# A nanobody against an Arm DNA-binding domain-containing protein

We start with a nanobody that sits against its target, an Arm DNA-binding domain-containing protein from Gammaproteobacteria, using all three CDR loops. Every structure and binding outcome here is computed, and none is measured.

The target: MPLTEIAAKQAKWSGKPSGDKLADEKGLFLLINKSGKYWRLKYRFAGKEKKLSIGVYPEISLKEARVQRDEARRMIAEGVDPSLVRKQNKAAIRLASENSFEALAREWHQSQLALWCIFRSKMNTYSGLK

The starting nanobody: QVQLVESGGGSVQAGGSLRLSCAASGNIRHITRMGWFRQGPGKEREGVASIFPSGGTTYYTDSVKGRFTISQDNAKNTIYLQMNSLKPEDTAMYFCAGNFPFQGYFSNPADVAYWGRGTQVTVSS

A model of the two together, with the target as the first chain:
């Protein structure tokens, strides 16, 4: 049975350590735990069962979660693992944040302050700094 | 390579209105959510509002609900933040932000992939 917005809003964590799951369609479900409500996509890739983290309810609505599910399923159909894409994107964000931190560290050193952060570039095809 | 350019900041009296714009350019096909963060003097950067361009779904932090409206013009790759009933507490640098698919919720600055350089909003009492 497809999930409803009312069911997602009203769902409460039962206290089960593994969390509660409210299923939608095509592998999408809402995981409810102590910390909140999380959209996940259960899928198979290269013979393994995997789960993709999509985002947090209510910031991500049921409608938007379904859109992102369909995009992930399109990636899977093309032989692309959406969990790997997510991991790679998160690493790229972390690297960009580290470059910003290094630039701020040099600025703080020059001003005799000991705190660092540089944000330089959104792309890493060239390791340029601003 | 993605560029986000904000405009529309300025000074206004309490109770006044401002409209911010953020134009996105470059390889933006992979941005699934855009929105606004703000950072007041001596404060941490906080999420304000976000929009999902594909479906138009919006989200607002509690402190701005009913006063701020986020919207989009997909033909211009632009989002807007209409800020009404402004308060001195809204004084901040406002940053446009964009994010990759599947990167968690938008209100966490650590998960944001792209930032604009910011536009200053000053609300005097």
């Amino acid at each position: 049975m497809p999930l409803t917005e009312i069911a997602a809003k009203q769902a409460k964590w039962s206290g089960k350590p593994s969390g509660d799951k409210l299923a939608d369609e095509k592998g999408l479900f809402l995981l409810i735990n102590k910390s909140g409500k999380y959209w996940r996509l259960k899928y198979r890739f290269a013979g393994k069962e995997k789960k993709l983290s999509i985002g947090v309810y209510p910031e991500i609505s049921l409608k938007e979660a379904r859109v992102q599910r369909d995009e992930a399923r399109r990636m899977i159909a093309e032989g692309v693992d959406p969990s790997l894409v997510r991991k790679q994107n998160k690493a790229a964000i972390r690297l960009a944040s580290e470059n910003s931190f290094e630039a701020l560290a040099r600025e703080w050193h020059q001003s005799q302050l000991a705190l660092w952060c540089i944000f330089r570039s959104k792309m890493n095809t060239y390791s340029g700094l601003k | 390579q993605v560029q986000l350019v904000e405009s529309g900041g300025g000074s206004v009296q309490a109770g006044g209105s401002l409209r911010l714009s953020c134009a996105a350019s470059g390889n933006i096909r992979h941005i699934t959510r855009m929105g606004w963060f703000r950072q007041g003097p001596g404060k941490e950067r906080e999420g304000v509002a976000s929009i999902f361009p594909s479906g138009g779904t919006t989200y607002y932090t509690d402190s701005v609900k009913g006063r701020f409206t986020i919207s989009q013009d997909n033909a211009k790759n632009t989002i807007y933040l209409q800020m009404n009933s402004l308060k001195p507490e809204d004084t901040a640098m406002y940053f446009c932000a964009g994010n990759f698919p599947f990167q968690g919720y938008f209100s966490n600055p650590a998960d944001v992939a792209y930032w604009g350089r910011g536009t200053q909003v000053t609300v005097s009492s």

Numbering runs sequentially along each chain, without an antibody scheme. In CDR1, R33 forms a salt bridge with target E59. In CDR2, F52, G55 and Y59 meet the target between P58 and E64. In CDR3, Y105 and F106 reach target loop residues V56 and E59, while F100, F102, Q103 and A113 lie mostly against target helices.

Each mutant is compared with the parent sequence, meaning the best design so far. Mutations are always in the nanobody.

## CDR2 and CDR3 against the helices

We begin with F to Y at position 52, where the phenylalanine rests on target I60 and E64. The calculation disfavors it. The tyrosine keeps E64 but loses I60, while binder T57 picks up E64. Perhaps the hydroxyl draws the ring away from a nonpolar neighbor.

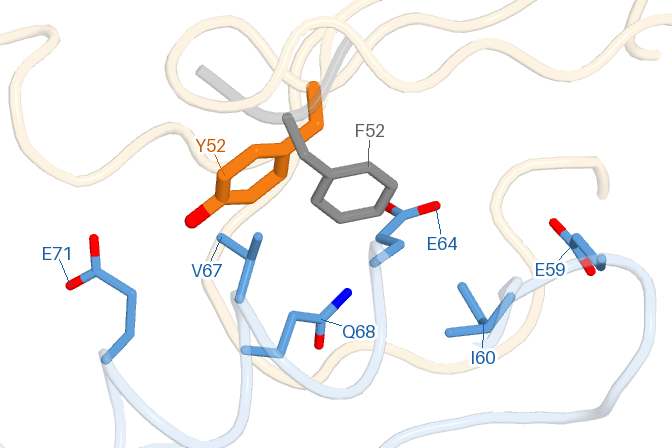
F to Y at position 52 near target I60 and E64, with the old side chain gray, the new one orange and target residues blue. Each close-up shows one of several predicted models, with close polar atoms joined by dashes; a bond that most other predictions lack is treated as absent in the text.

Next come T to S at position 57, F to Y at position 100 and Q to F at position 103. T57 grazes target S61 and K63, F100 lies on N89 and I93, and Q103 hydrogen-bonds to the backbone of R86. This mutant is favored by the calculation and becomes the parent sequence.

The pose shifts, S57 stays peripheral and Y100 keeps the same partners, while F103 spreads over target R86, N89, K90 and I93. A ring covering the carbon-rich parts of these side chains plausibly helps, though no single mutation can take the credit.

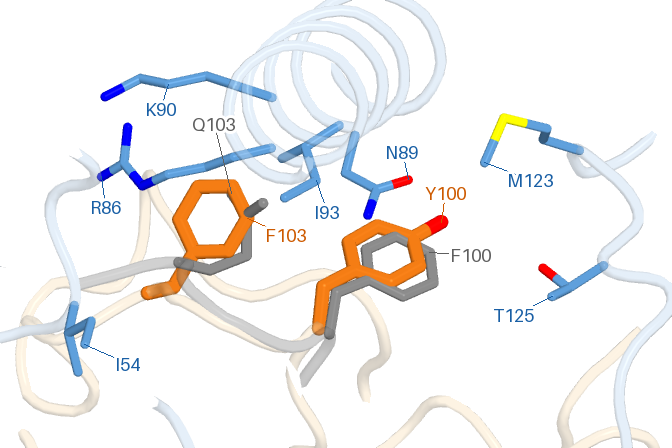
Q to F at position 103 and F to Y at position 100, with target R86, N89, K90 and I93.

Now take H to Y at position 30, R to N at position 33 and G to Q at position 55. H30 has no stable partner, R33 now only brushes target E59 and I60, and G55 skims K63. The calculation disfavors the combination. In a shifted pose, Q55 reaches target V67, but Y30 and N33 hold nothing. Removing a positive charge near acidic target residues may contribute.

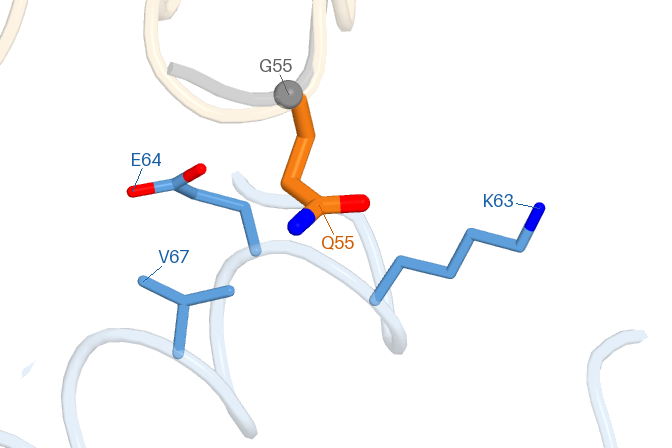
G to Q at position 55 near target K63, E64 and V67, with the old binder overlaid on the new pose.

## The target loop and the interface edge

Consider G to A at position 26, I to L at position 28 and F to L at position 106. Only F106 engages the target, through a backbone hydrogen bond to E59. This mutant is strongly disfavored. The binder moves, none of the new residues makes lasting contact, and binder D111 loses its salt bridge to target K90. The ring at 106 may help shape CDR3, but the CDR1 mutations could also matter.

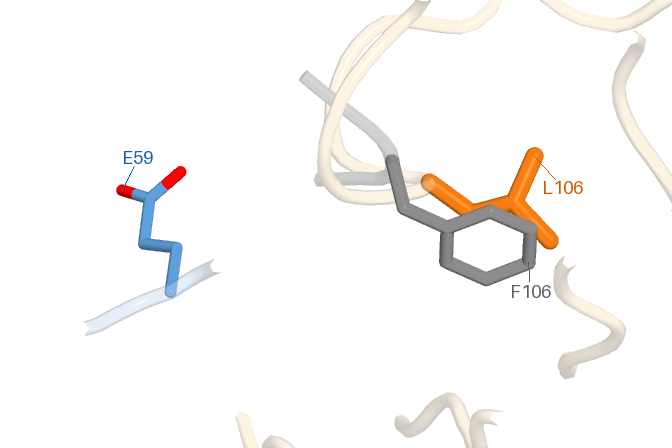
F to L at position 106, beside target E59.

With Y to F at position 114, we remove a hydroxyl from a residue that has no regular target partner. The calculation disfavors this. F114 is equally unengaged, binder R33 gains a hydrogen bond to the backbone of target E59, and F103 comes off target R86. Any effect seems indirect.

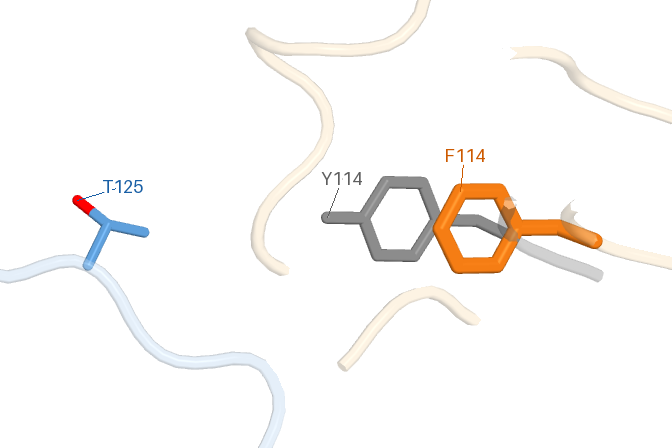
Y to F at position 114, with target T125.

What about Y to N at position 59, whose ring lies against target P58 and E59? It is strongly disfavored by the calculation. N59 still touches E59, and both it and binder R33 hydrogen-bond to that residue's backbone, but the P58 contact disappears. Polar bonds apparently cannot replace a ring resting on proline.

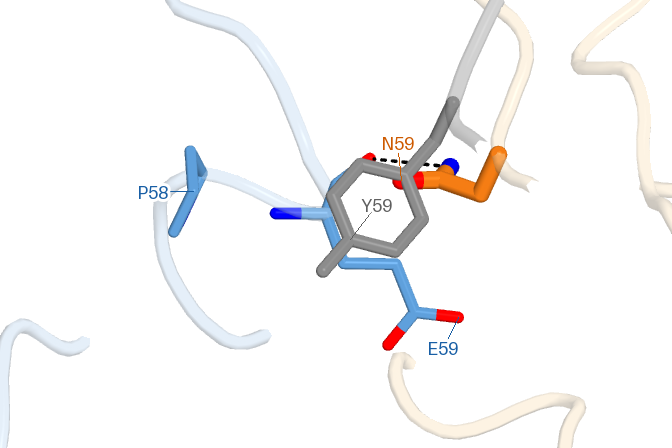
Y to N at position 59, beside target P58 and E59.

The next mutant combines H to L at position 30, G to L at position 104 and F to K at position 106. H30 is unengaged, G104 lightly meets target I54 through V56, E59 and I60, and the F106 backbone bonds to E59. The calculation strongly disfavors it and finds no reliable placement. Crowding at 104 is one possibility, but we have no contacts to check.

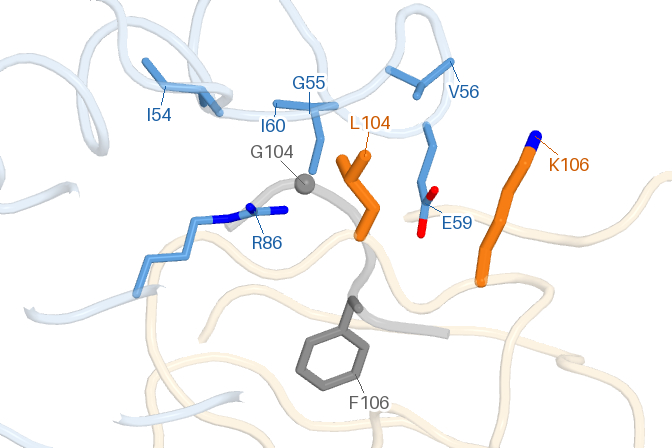
G to L at position 104 and F to K at position 106, with target I54, V56 and E59.

## The middle of CDR3 and its surroundings

We turn to F to Y at position 103, where the ring covers target R86, N89, K90 and I93. The mutation is disfavored. As the pose shifts, Y103 retains only K90 and I93, and binder D111 loses its salt bridge. The hydroxyl may keep the ring from settling along the helix.

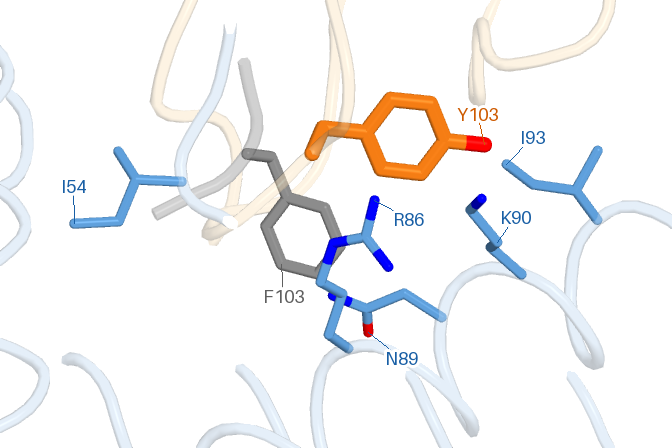
F to Y at position 103, with target R86, N89, K90 and I93.

Here we have F to K at position 52, Y to L at position 100 and F to L at position 102. F52 now contacts target E64, V67 and Q68, and Y100 contacts N89 and I93. F102 nestles among target L52, Q68, A72, M75, P82 and R86, its backbone hydrogen-bonding to Q68 and R86. The calculation strongly disfavors the set, leaving the binding mode uncertain. Lost aromatic packing is a likely cause, though we cannot apportion it.

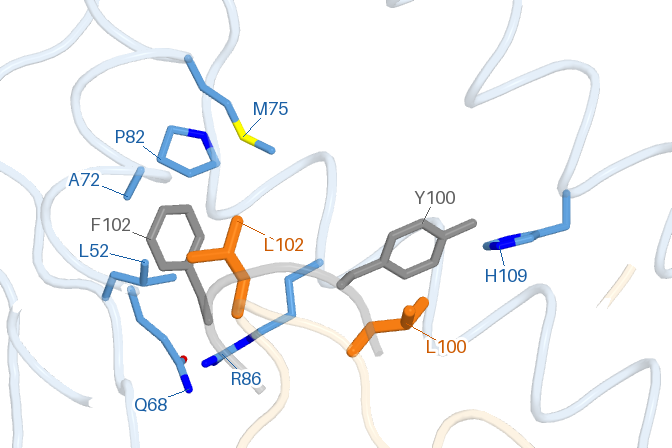
F to L at position 102 and Y to L at position 100, with target L52, M75, P82 and R86.

Another combination is Y to N at position 59, N to M at position 99 and G to W at position 104. Y59 rests on target P58 and E59, N99 grazes I93, and G104 skirts the stretch around V56. This is strongly disfavored.

W104 reaches target Y38, S53 and V56, but the binder shifts and F102 loses its packing against Q68. M99 holds nothing, and N59 again trades target P58 for a bond to the E59 backbone. Since that mutation is costly alone, we cannot simply blame the tryptophan.

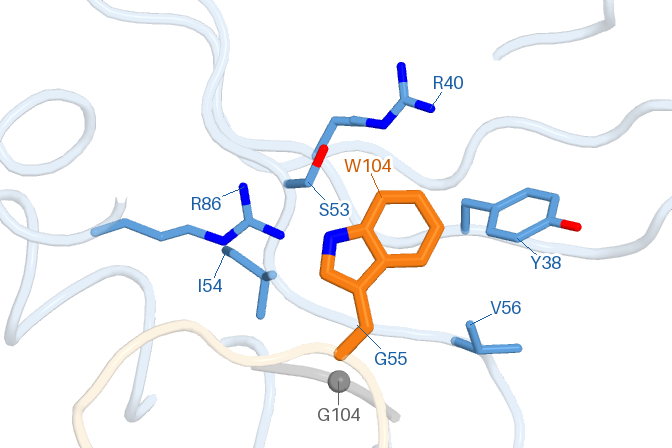
G to W at position 104, with target Y38, S53 and V56.

Now we isolate F to L at position 102, in the target pocket lined by L52, A72, M75 and P82. The calculation strongly disfavors it, and no dependable pose emerges. Leucine is hydrophobic too, so the pocket probably needs the ring's size and flat shape.

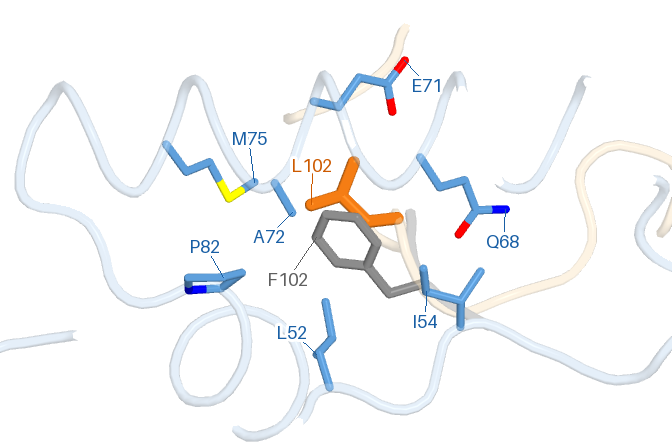
F to L at position 102, among target L52, A72, M75 and P82.

F to L at position 102 then appears with F to H at position 106 and S to D at position 107. In the parent sequence, F102 fills the pocket, F106 bonds to target E59, and S107 brushes that glutamate. This mutant is also strongly disfavored, with no settled placement. The leucine could suffice to explain it, although aspartate may also repel E59.

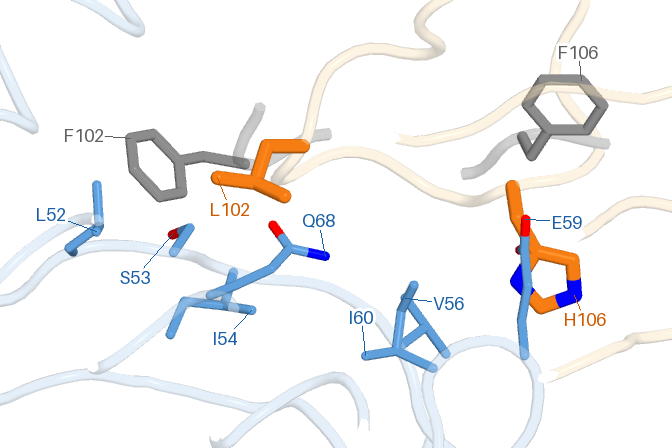
F to L at position 102 and F to H at position 106, overlaid on the earlier pose near target L52, E59 and Q68.

Next is Y to T at position 100, whose ring leans on target N89 and I93. The calculation strongly disfavors the change and cannot place the binder with confidence. Threonine is probably too short to cover that helical surface as tyrosine and phenylalanine do.

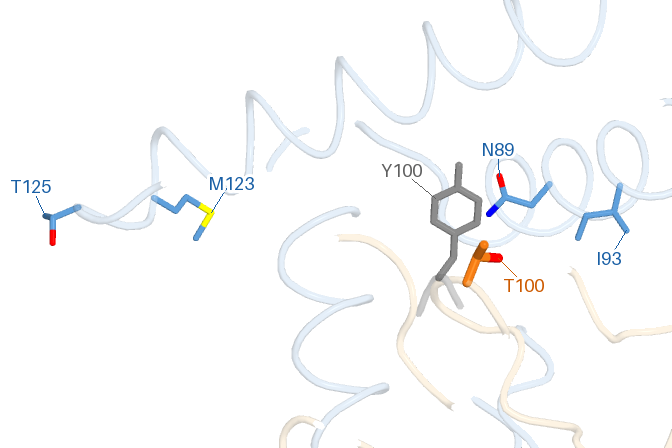
Y to T at position 100, with target N89 and I93.

G to E at position 104 puts a charge where glycine lightly touches the target around V56. It is disfavored. Yet the glutamate forms salt bridges with target R40 and R86, a hydrogen bond to S53 and a backbone pairing with V56. The pose shifts and binder F103 loses R86, so making room for a side chain may cost more than these bonds return.

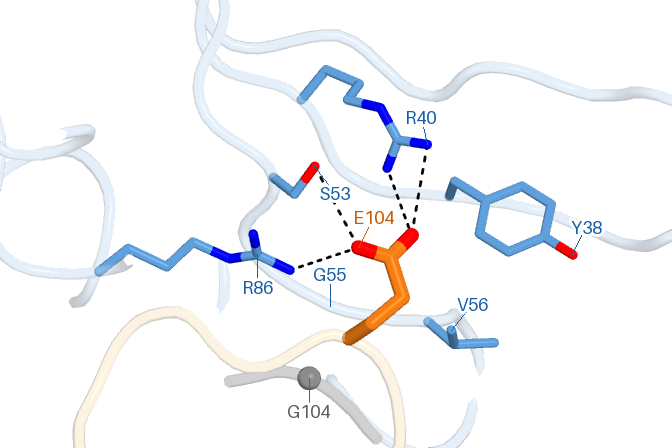
G to E at position 104 near target R40, S53, V56 and R86, with the old binder overlaid on the new pose.

Now combine Y to P at position 100, F to L at position 102 and F to Y at position 106. The original residues meet target N89 and I93, the pocket, and E59, respectively. The calculation strongly disfavors this mutant and gives no trustworthy pose. Beyond the leucine's cost, proline may distort the loop.

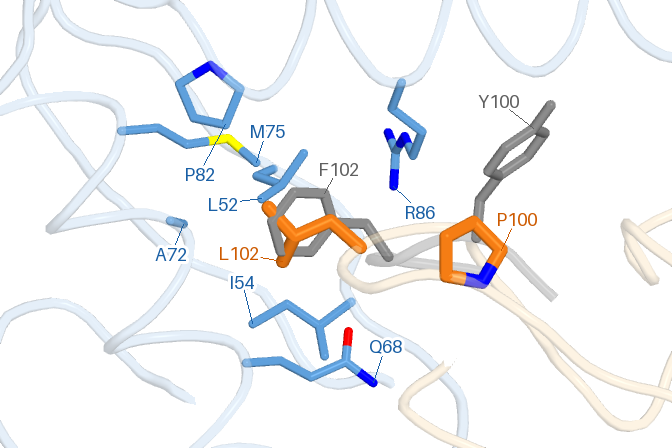
F to L at position 102 and Y to P at position 100, with target L52, M75, P82 and R86.

## The flank and backbone of CDR3

D to Y at position 111 replaces an aspartate that forms a salt bridge with target K90. The calculation favors it, and it joins the parent sequence. Y111 itself only grazes target K90 and I93. But the pose shifts: binder R33 bonds to the backbone of target E59, G104 pairs backbones with V56, and Y105 meets target G55. The benefit may come from this reseating.

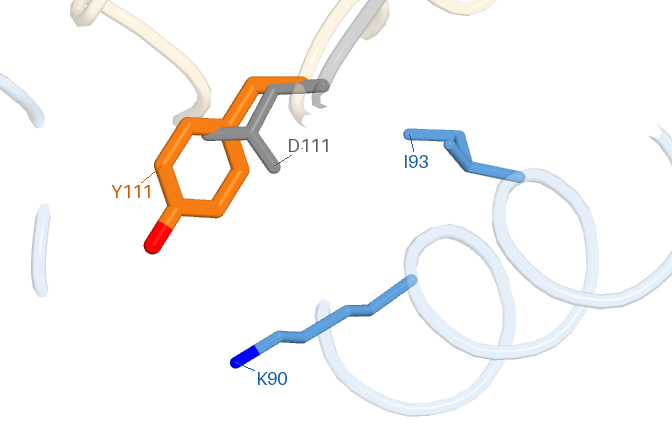
D to Y at position 111, beside target K90 and I93.

From there we try F to V at position 102, S to H at position 107 and A to I at position 113. F102 occupies its pocket, S107 now hydrogen-bonds to target E59 through backbone and side chain, and A113 touches I93. The mutant is strongly disfavored, its placement unresolved. Valine probably underfills the pocket, though the other mutations may contribute.

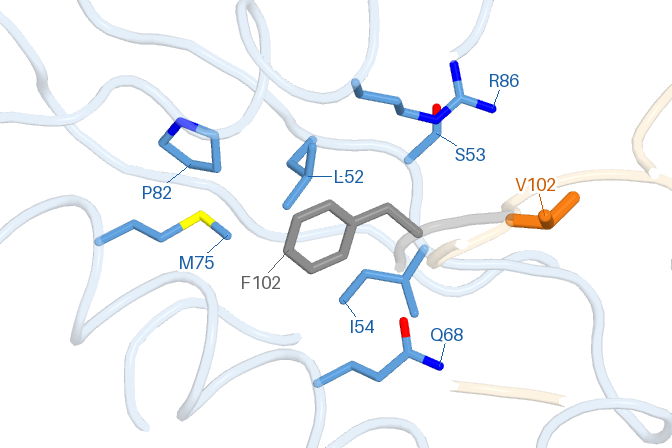
F to V at position 102, overlaid on the earlier pose near target L52, M75 and P82.

Take G to W at position 55, G to Y at position 104 and F to H at position 106. Binder G55 skims target K63, G104 pairs backbones with I54 and V56, and F106 bonds to E59. The calculation strongly disfavors the combination, and no convincing complex forms. Bulky rings in place of glycines may block close approach.

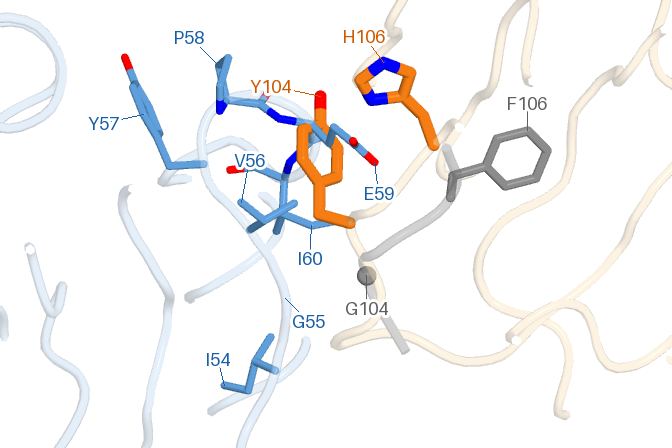
G to Y at position 104 and F to H at position 106, overlaid on the earlier pose near target I54, V56 and E59.

## The whole interface

The best design carries T to S at position 57, F to Y at position 100, Q to F at position 103 and D to Y at position 111. The calculation strongly favors it over the start, with moderate confidence in the predicted interface.

Its sequence: QVQLVESGGGSVQAGGSLRLSCAASGNIRHITRMGWFRQGPGKEREGVASIFPSGGSTYYTDSVKGRFTISQDNAKNTIYLQMNSLKPEDTAMYFCAGNYPFFGYFSNPAYVAYWGRGTQVTVSS

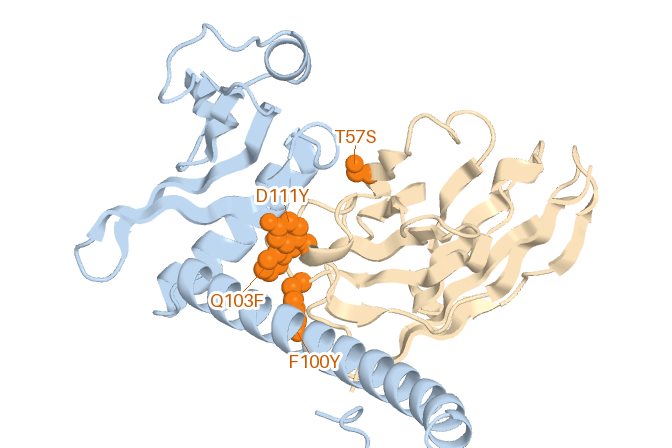
The final complex, with the target pale blue, the binder pale orange and side chains that differ from the start as orange spheres.

So what does this target want? The predictions favor aromatic rings on the binder: F102 in the pocket around target L52 and M75, Y100 and F103 along the helix bearing N89 and I93, Y59 against P58, and F52 beside E64 and V67. They favor a CDR3 lying close to the target, with glycine at 104 pairing backbones and F106 and S107 bonding to target E59. At the edge, they prefer tyrosine to aspartate at 111 and to phenylalanine at 114.

They argue against replacing the rings at 59, 100 or 102 with smaller side chains, adding hydroxyls at 52 or 103, and enlarging 104. In these models, extra polar bonds do not make up for disturbed aromatic packing.